# Fitting an antibody to the loops of a CoA-binding domain

How does a binder grip a surface where charged side chains, exposed backbone and nonpolar patches lie side by side? Polar groups need new partners when they lose their water, while rings and aliphatic side chains need a close fit. This site, formed mostly by loops on a CoA-binding domain-containing protein from Bacteroidota, poses both problems to an antibody Fv.

Target sequence: MNWTTLVIGASPNPARYSYLAVMQLQKHGYPVIALGQHEGTIGNIRIQTSWPEHIAVHTVSLYLHPRHQHLYRDKLLQLHPVRVIFNPGTENPELEAVLQQAGISVIEACTLVLLSTHQFETAGLNNK

Starting antibody: VH: QVQLQQSGPRLVRPSQTLSLTCAISGDSITNFFSWNSWIRQSPSRGLEWLGRTRVFYPGSNKYAVSVESRITVNPDTSRNQFTLQLNSVTPEDTALYYCARGIKEGSDGEYRFYWGQGTLVTVSS VL: QSALTQPASVSGSPGQSITISCTGTSSDVGRYRFFHWYQQHPDKAPKVLLYEDSTRSSGVSSRFSGSKSGNTASLTISGLQAEDQADYHCQSYTSSGLNVFGGGTKLTVL

Structure prediction before any mutation:
């Protein structure tokens, strides 16, 4: 199973939850792509500033306030991940509806809580 | 207009616990894009970061190595506040204590970092 | 002893440009981590001046600029003015998620 996870809003600032999410995804053995506005590192993961091209992504974890999400609508539809996680404070009913209509699973959840409670491989997924 | 208002004692005796409170107005402590810190300042050590707390992931608390055995920083969501407890103080803990609050709403949002007014705490007999 | 080294003091005359350096003293603090700069006037709390290496906080004059090369962040003040006389603090992070401050730099405007 390819669990490659794209974290949007990644930051080298360890006070940010997106930083912790990248660290914990890697610690749990999930391949992670960190996308942010500034180059840097999180552990041994390089933060890239360009959209990932030609890479299959299972899950997108969003750490952007809704007012910054409009730039990613078409990119997310083209990427077509299995799941998009809207972390607390990132909820966006309009974008969520667009993604759901495209057949993408959408959940509102804290990625760190899903990882720590062992729900990351089940939340919002019909893997039965 | 985020503002931080500090409260707590200005004199603490050696071996006691220093307790300070930082009240937040203009933003909720539950803002997922925020984090809360304590920083102190003394002539001999300058600014010294003590620790950080966040609401949604309590395991993410982080403390400076120099104080980690004696410090606790906790949010109080019902009062929109966060606290500092520093146990077993000595005169070396005499400093001007600041609370601080950072907010960054995404990778392209403005980094905002607010400081409280400061509390000069003296540890003395 | 700080993981970030700043000069203890710098001075300049009105109208000059000055630069304050902030250098990581270990491989744990450096190039791929943000540097922030705070200005502190006497008897006042610090305020953010520059964040994320080079971005000015809202309301900060364009006379203030920041850069980073290798493990050294630099704050440059052009067109020095009397009100720039203050303490300047740099701040960064360790790989384990700790915040670290430099020792601070007192700027004297002659």

Nothing here is measured in the laboratory; all structures and binding effects are computed.

Numbering runs sequentially along each chain rather than following an antibody scheme. Binder residues are marked heavy or light, and all others belong to the target. Each design is compared with the parent sequence, the best one so far.

## Heavy G109A and light E52R

Heavy G109A with light E52R is predicted to weaken binding greatly. In the parent sequence, heavy G109 in CDR-H3 grazes target H68, and light E52 in CDR-L2 hydrogen-bonds to H38. The variant has no reliable pose to inspect. Reversing a charge or restricting a flexible glycine could each be responsible.

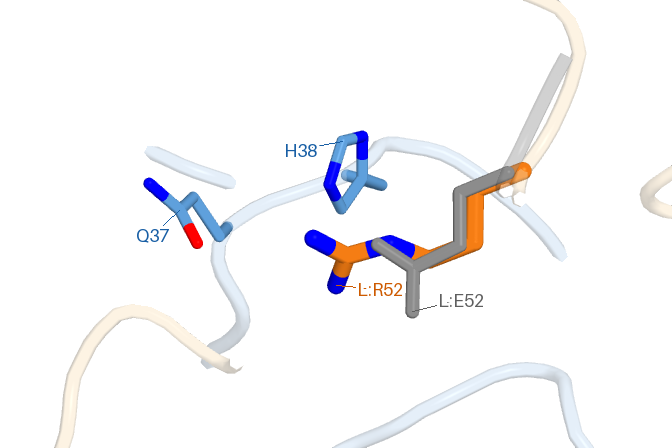
Light E52R is overlaid on the parent pose near target Q37 and H38, with the old side chain gray, the new one orange and target residues blue. The close-ups each come from a single predicted structure, whose polar contacts are dashed; the description keeps to bonds found in a majority of the models.

## Heavy F33N/D108G

Heavy F33N/D108G scores far below the parent sequence. The edits remove a CDR-H1 ring that rests against target H65 and G89, and a CDR-H3 carboxylate that hydrogen-bonds to H68. The antibody can no longer be placed with confidence, perhaps because the smaller residues replace neither interaction.

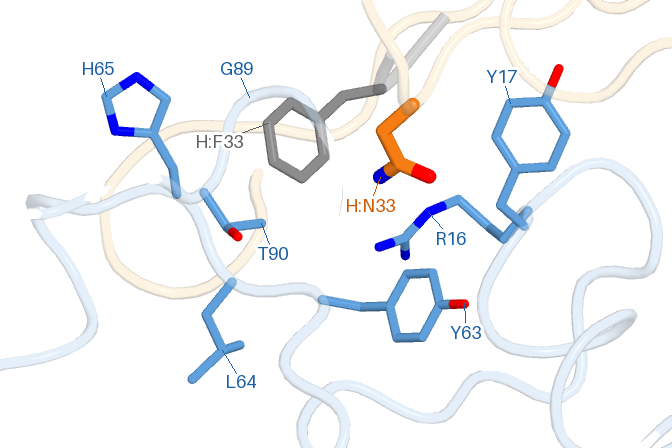
Heavy F33N is overlaid on the parent pose among target R16, Y17, Y63, L64, H65, G89 and T90.

## Heavy R52Y and light Y32A

Predicted affinity decreases sharply with heavy R52Y and light Y32A. Heavy R52 in CDR-H2 originally lies against target A15, while light Y32 in CDR-L1 covers G40 and T41. Glycine leaves backbone accessible to a flat ring, so alanine may be a poor substitute for the tyrosine, though no dependable pose confirms this.

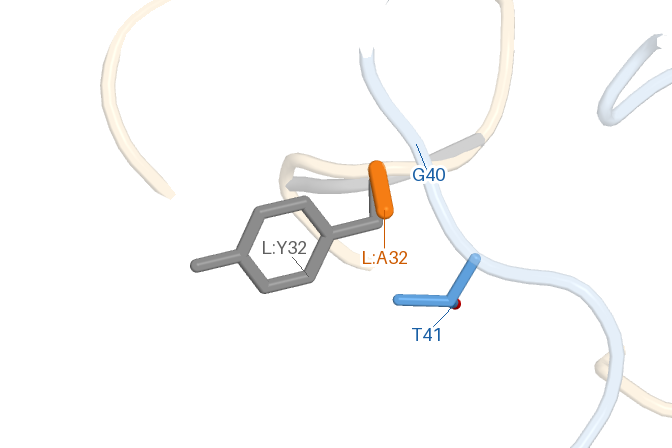
Light Y32A is superimposed on the parent pose beside target G40 and T41.

## Heavy R52T/D108S

Heavy R52T/D108S is predicted to bind much worse, and its placement is uncertain. Threonine may not reach target A15 as arginine does, and serine lacks the charge and reach that aspartate offers H68. Either loss could matter.

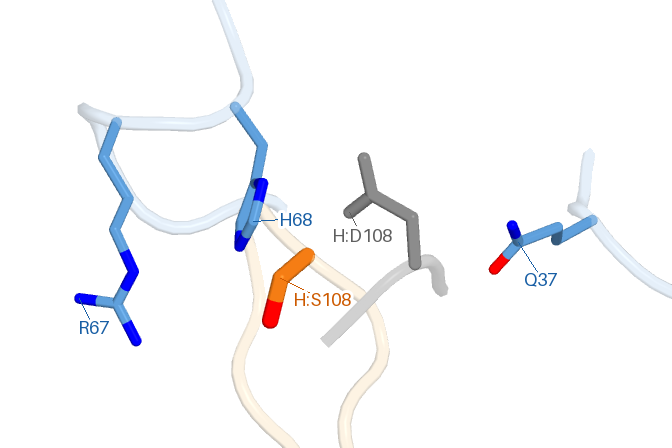
Heavy D108S is overlaid on the parent pose near target Q37, R67 and H68.

## Heavy K104V/Y111L

Heavy K104V/Y111L is predicted to strengthen binding greatly. These CDR-H3 positions trade roles at target R16: heavy K104 lies against it whereas valine only brushes it, and heavy L111 settles against it whereas tyrosine only skims N13. Removing a positive charge beside arginine, while giving its aliphatic stem a nonpolar neighbor, plausibly helps, but neither edit is tested alone.

The pose also shifts. Heavy F32 leaves Y63 and gains a backbone hydrogen bond to Y17, heavy F33 moves from H65 and G89 to P88, and heavy S60 meets L20. Both edits are carried forward in the new parent sequence.

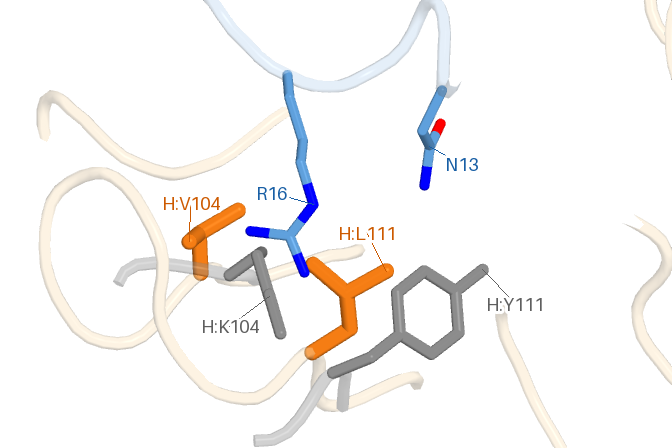
Heavy K104V/Y111L is shown with target N13 and R16, with the old binder laid onto the new pose.

## Heavy G109E and light Y32G

The design with heavy G109E and light Y32G scores below the parent sequence. Heavy E109 forms a salt bridge with target R16, replacing glycine's backbone hydrogen bond, and touches H68. Light G32 keeps a backbone hydrogen bond with T41 but loses the ring's packing against G40 and T41. The pose moves too, separating heavy S60 from L20 and breaking the bond from heavy F32 to Y17. The salt bridge apparently cannot offset these losses.

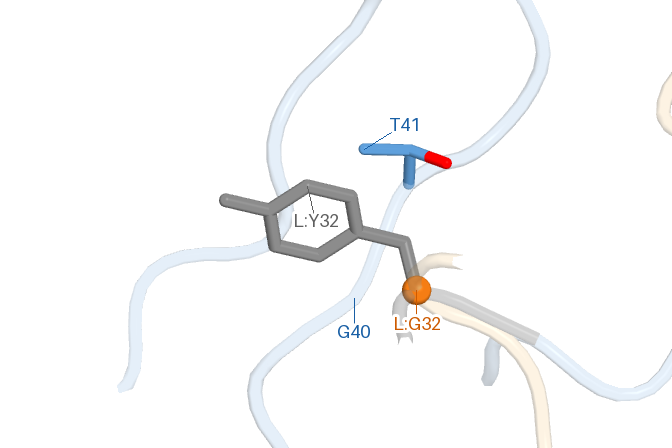
Light Y32G is shown beside target G40 and T41.

## Heavy D108Y and light E52H

With heavy D108Y and light E52H, predicted affinity decreases steeply. In the current parent sequence, heavy D108 hydrogen-bonds to target H68 and the H65 backbone, while light E52 hydrogen-bonds to N13 and forms a salt bridge with R16. No trustworthy pose emerges for the variant. Largely uncharged rings probably cannot do the work of these carboxylates.

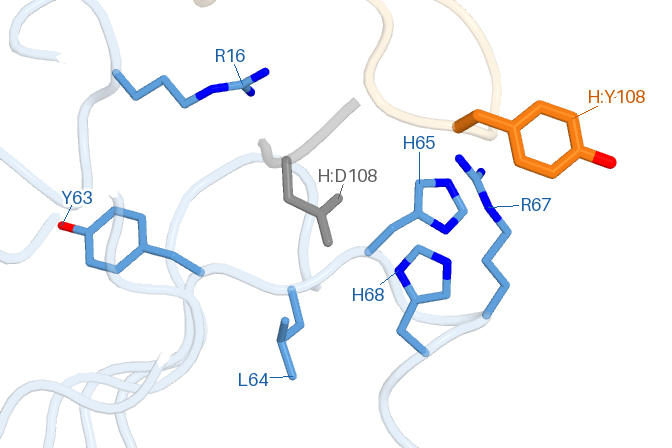
Heavy D108Y is overlaid on the parent pose among target R16, Y63, L64, H65, R67 and H68.

## Light Y32Q/F34I

Light Y32Q/F34I is predicted to weaken binding. Light Q32 still touches target G40 but loses both packing and backbone bonding with T41. Light I34 keeps P12 and N13 but no longer reaches H38. The CDR-L1 rings seem to cover these loops more fully than their replacements.

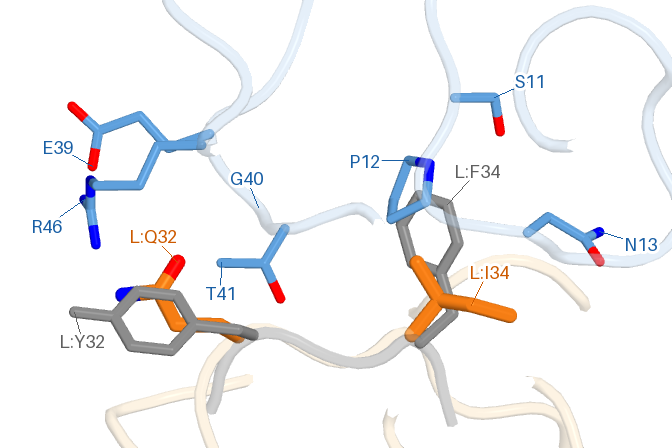
Light Y32Q/F34I appears with target S11, P12, N13, E39, G40, T41 and R46.

## Heavy F32I and light G97A

Heavy F32I with light G97A leaves predicted affinity essentially unchanged. Heavy I32 retains the backbone hydrogen bond to target Y17 and contact with P88, but gives up packing against Y17 and C110. In CDR-L3, light A97 rests against P14 and Y19, which glycine hardly reaches. A loss and a gain may cancel, and neither edit is kept.

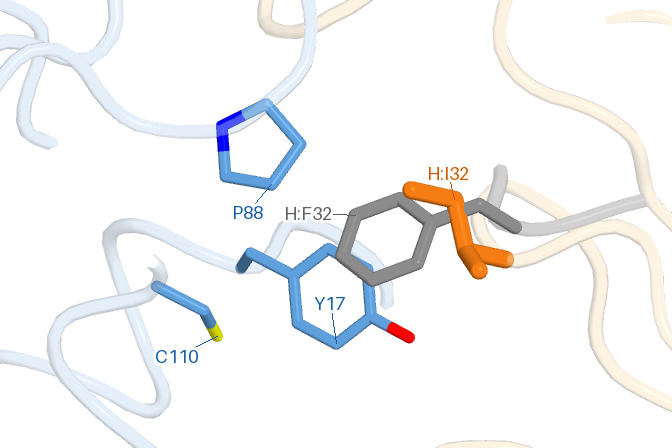
Heavy F32I is shown with target Y17, P88 and C110.

## Light E52H/G97V

Light E52H/G97V scores far below the parent sequence, with no convincing pose. Histidine removes the carboxylate that pairs with target N13 and R16, while branched valine may crowd P14 and Y19. Both designs containing light E52H fare badly, which casts suspicion on that edit without isolating it.

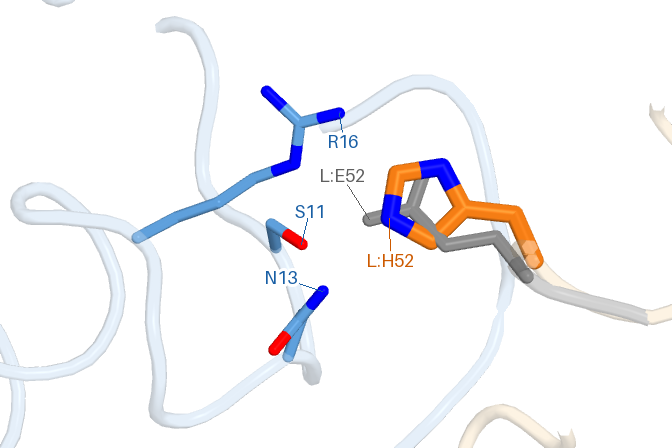
Light E52H is superimposed on the parent pose near target S11, N13 and R16.

## Heavy Y57K and light Y93F

Heavy Y57K with light Y93F is predicted to bind far worse. The antibody repositions: heavy residue 57 in CDR-H2 leaves target L112 for E108, and light residue 93 in CDR-L3 leaves N13 and P14 for T117 and H118. Heavy D108 also loses its hold on H65. Placing a charge beside leucine, or deleting the hydroxyl that can bond to N13, may undermine the earlier arrangement.

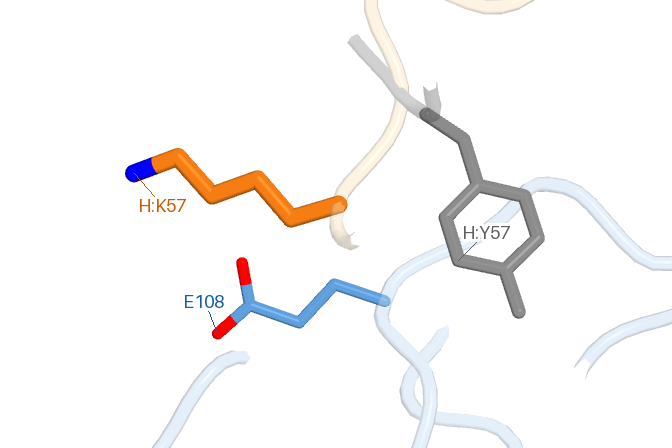
Heavy Y57K is shown near target E108, with the old binder laid onto the new pose.

## Heavy F56L and light H36S

Predicted affinity decreases greatly with heavy F56L and light H36S. Heavy F56 only skims target Y17, as light H36 does N13. Neither replacement keeps a stable contact, while heavy R54 gains one with L20. These small changes do not explain so large a drop.

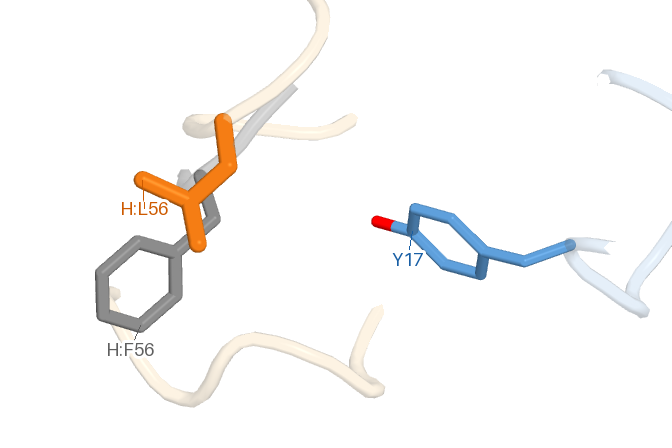
Heavy F56L appears beside target Y17.

## Heavy Y57F/S107Y

Heavy Y57F/S107Y is predicted to bind better. Heavy F57 extends its packing from target L112 to Y17, C110 and V113, a largely nonpolar patch that may suit a ring without a hydroxyl. In CDR-H3, heavy S107 touches only Y63, whereas tyrosine also reaches Y17, N87, P88 and T90. It hydrogen-bonds to the P88 backbone and, through its own backbone, to R16.

Elsewhere, heavy R52 gains P14 and A15, heavy F32 and heavy F33 release P88, and heavy D108 stops packing against H65. Broader coverage probably explains the gain, though the credit belongs to the pair. Both edits join the parent sequence.

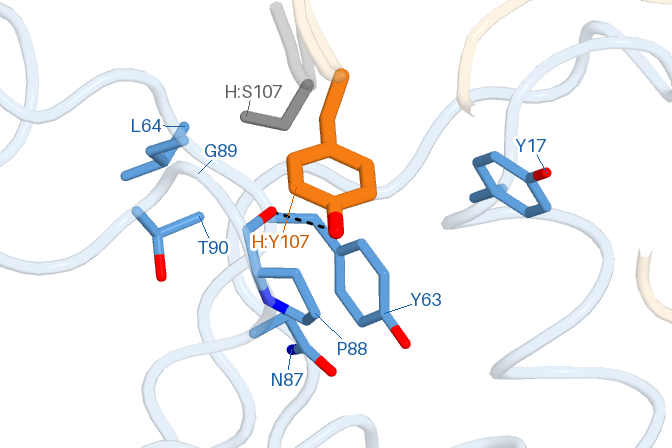
Heavy S107Y is shown among target Y17, Y63, L64, N87, P88, G89 and T90.

## Heavy F32D/F57I

Heavy F32D/F57I scores below the parent sequence. Heavy D32 preserves the backbone bond to target Y17 but not the packing. Heavy I57 keeps Y17 and loses C110, L112 and V113, suggesting that this patch needs reach as well as hydrophobicity. Contacts from heavy R52 to P14 and A15, and from heavy S60 to L20, also disappear.

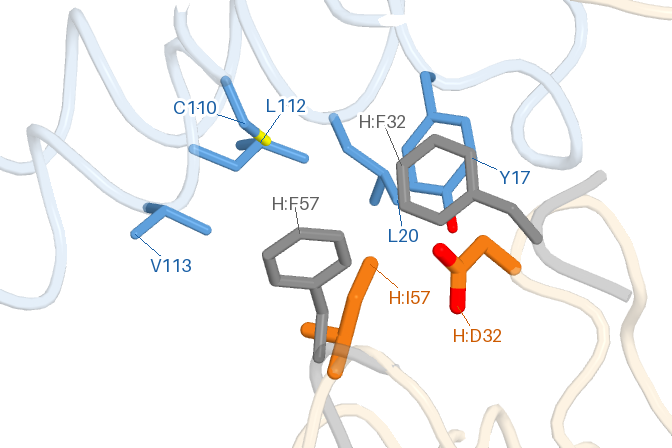
Heavy F32D/F57I appears with target Y17, L20, C110, L112 and V113.

## Heavy F32K and light Y32L

Heavy F32K with light Y32L is predicted to weaken binding. Heavy K32 holds the backbone bond to target Y17 but loses the packing. Light L32 retains G40 and T41 and adds E39. The lost contact with Y17 is a plausible cause, although leucine may also fit its loop less well than tyrosine.

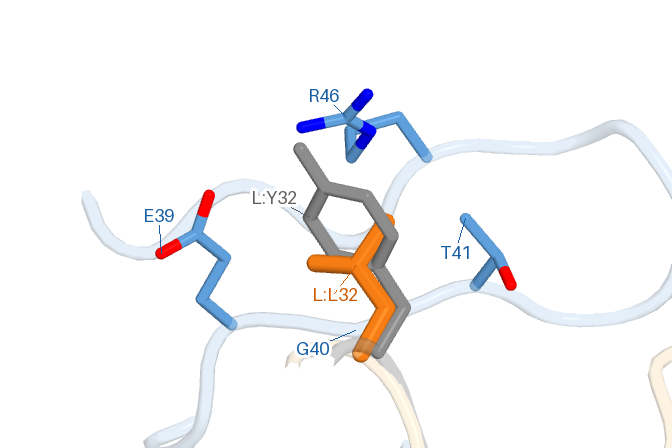
Light Y32L is shown with target E39, G40, T41 and R46.

## Heavy Y57F/K104V/S107Y/Y111L

The best design overall carries heavy Y57F/K104V/S107Y/Y111L with an unchanged light chain. It has a confidently modelled interface and is predicted to bind far better than the starting antibody.

Final sequence: VH: QVQLQQSGPRLVRPSQTLSLTCAISGDSITNFFSWNSWIRQSPSRGLEWLGRTRVFFPGSNKYAVSVESRITVNPDTSRNQFTLQLNSVTPEDTALYYCARGIVEGYDGELRFYWGQGTLVTVSS VL: QSALTQPASVSGSPGQSITISCTGTSSDVGRYRFFHWYQQHPDKAPKVLLYEDSTRSSGVSSRFSGSKSGNTASLTISGLQAEDQADYHCQSYTSSGLNVFGGGTKLTVL

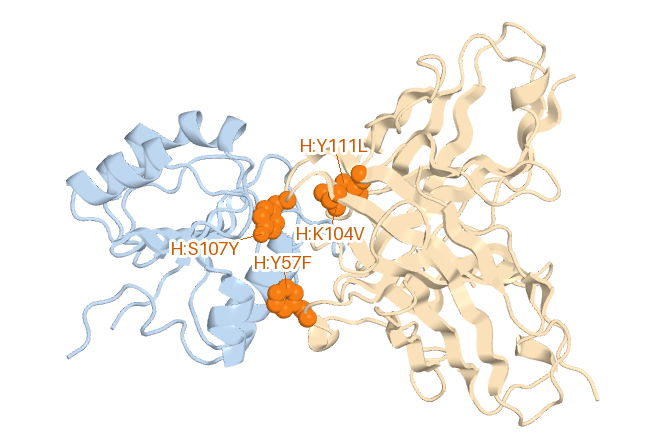
The whole final complex shows the target in pale blue, the binder in pale orange and the side chains that differ from the start as orange spheres.

## What this target wants from a binder

Because the edits come in pairs, preferences at single positions are inferences. The predictions favor aromatic packing around target Y17: phenylalanine at heavy 57 reaching L112 and V113, and tyrosine at heavy 107 reaching Y63 and P88. Heavy 32 appears to suit a nonpolar residue, with phenylalanine retained and isoleucine tolerated alongside light G97A.

Around target R16, they favor nonpolar heavy V104 and heavy L111, glycine at heavy 109 and a carboxylate at light 52. Heavy D108 supplies a polar partner for H68 and the H65 backbone, light Y93 does so for N13, and rings at light 32 and light 34 cover the neighboring loops.

The predictions argue against replacing those carboxylates, trimming those rings, or placing charge at heavy 32 or lysine at heavy 57. They also advise caution with heavy F56 and light H36, where faint target contact does not mean a residue is free to change.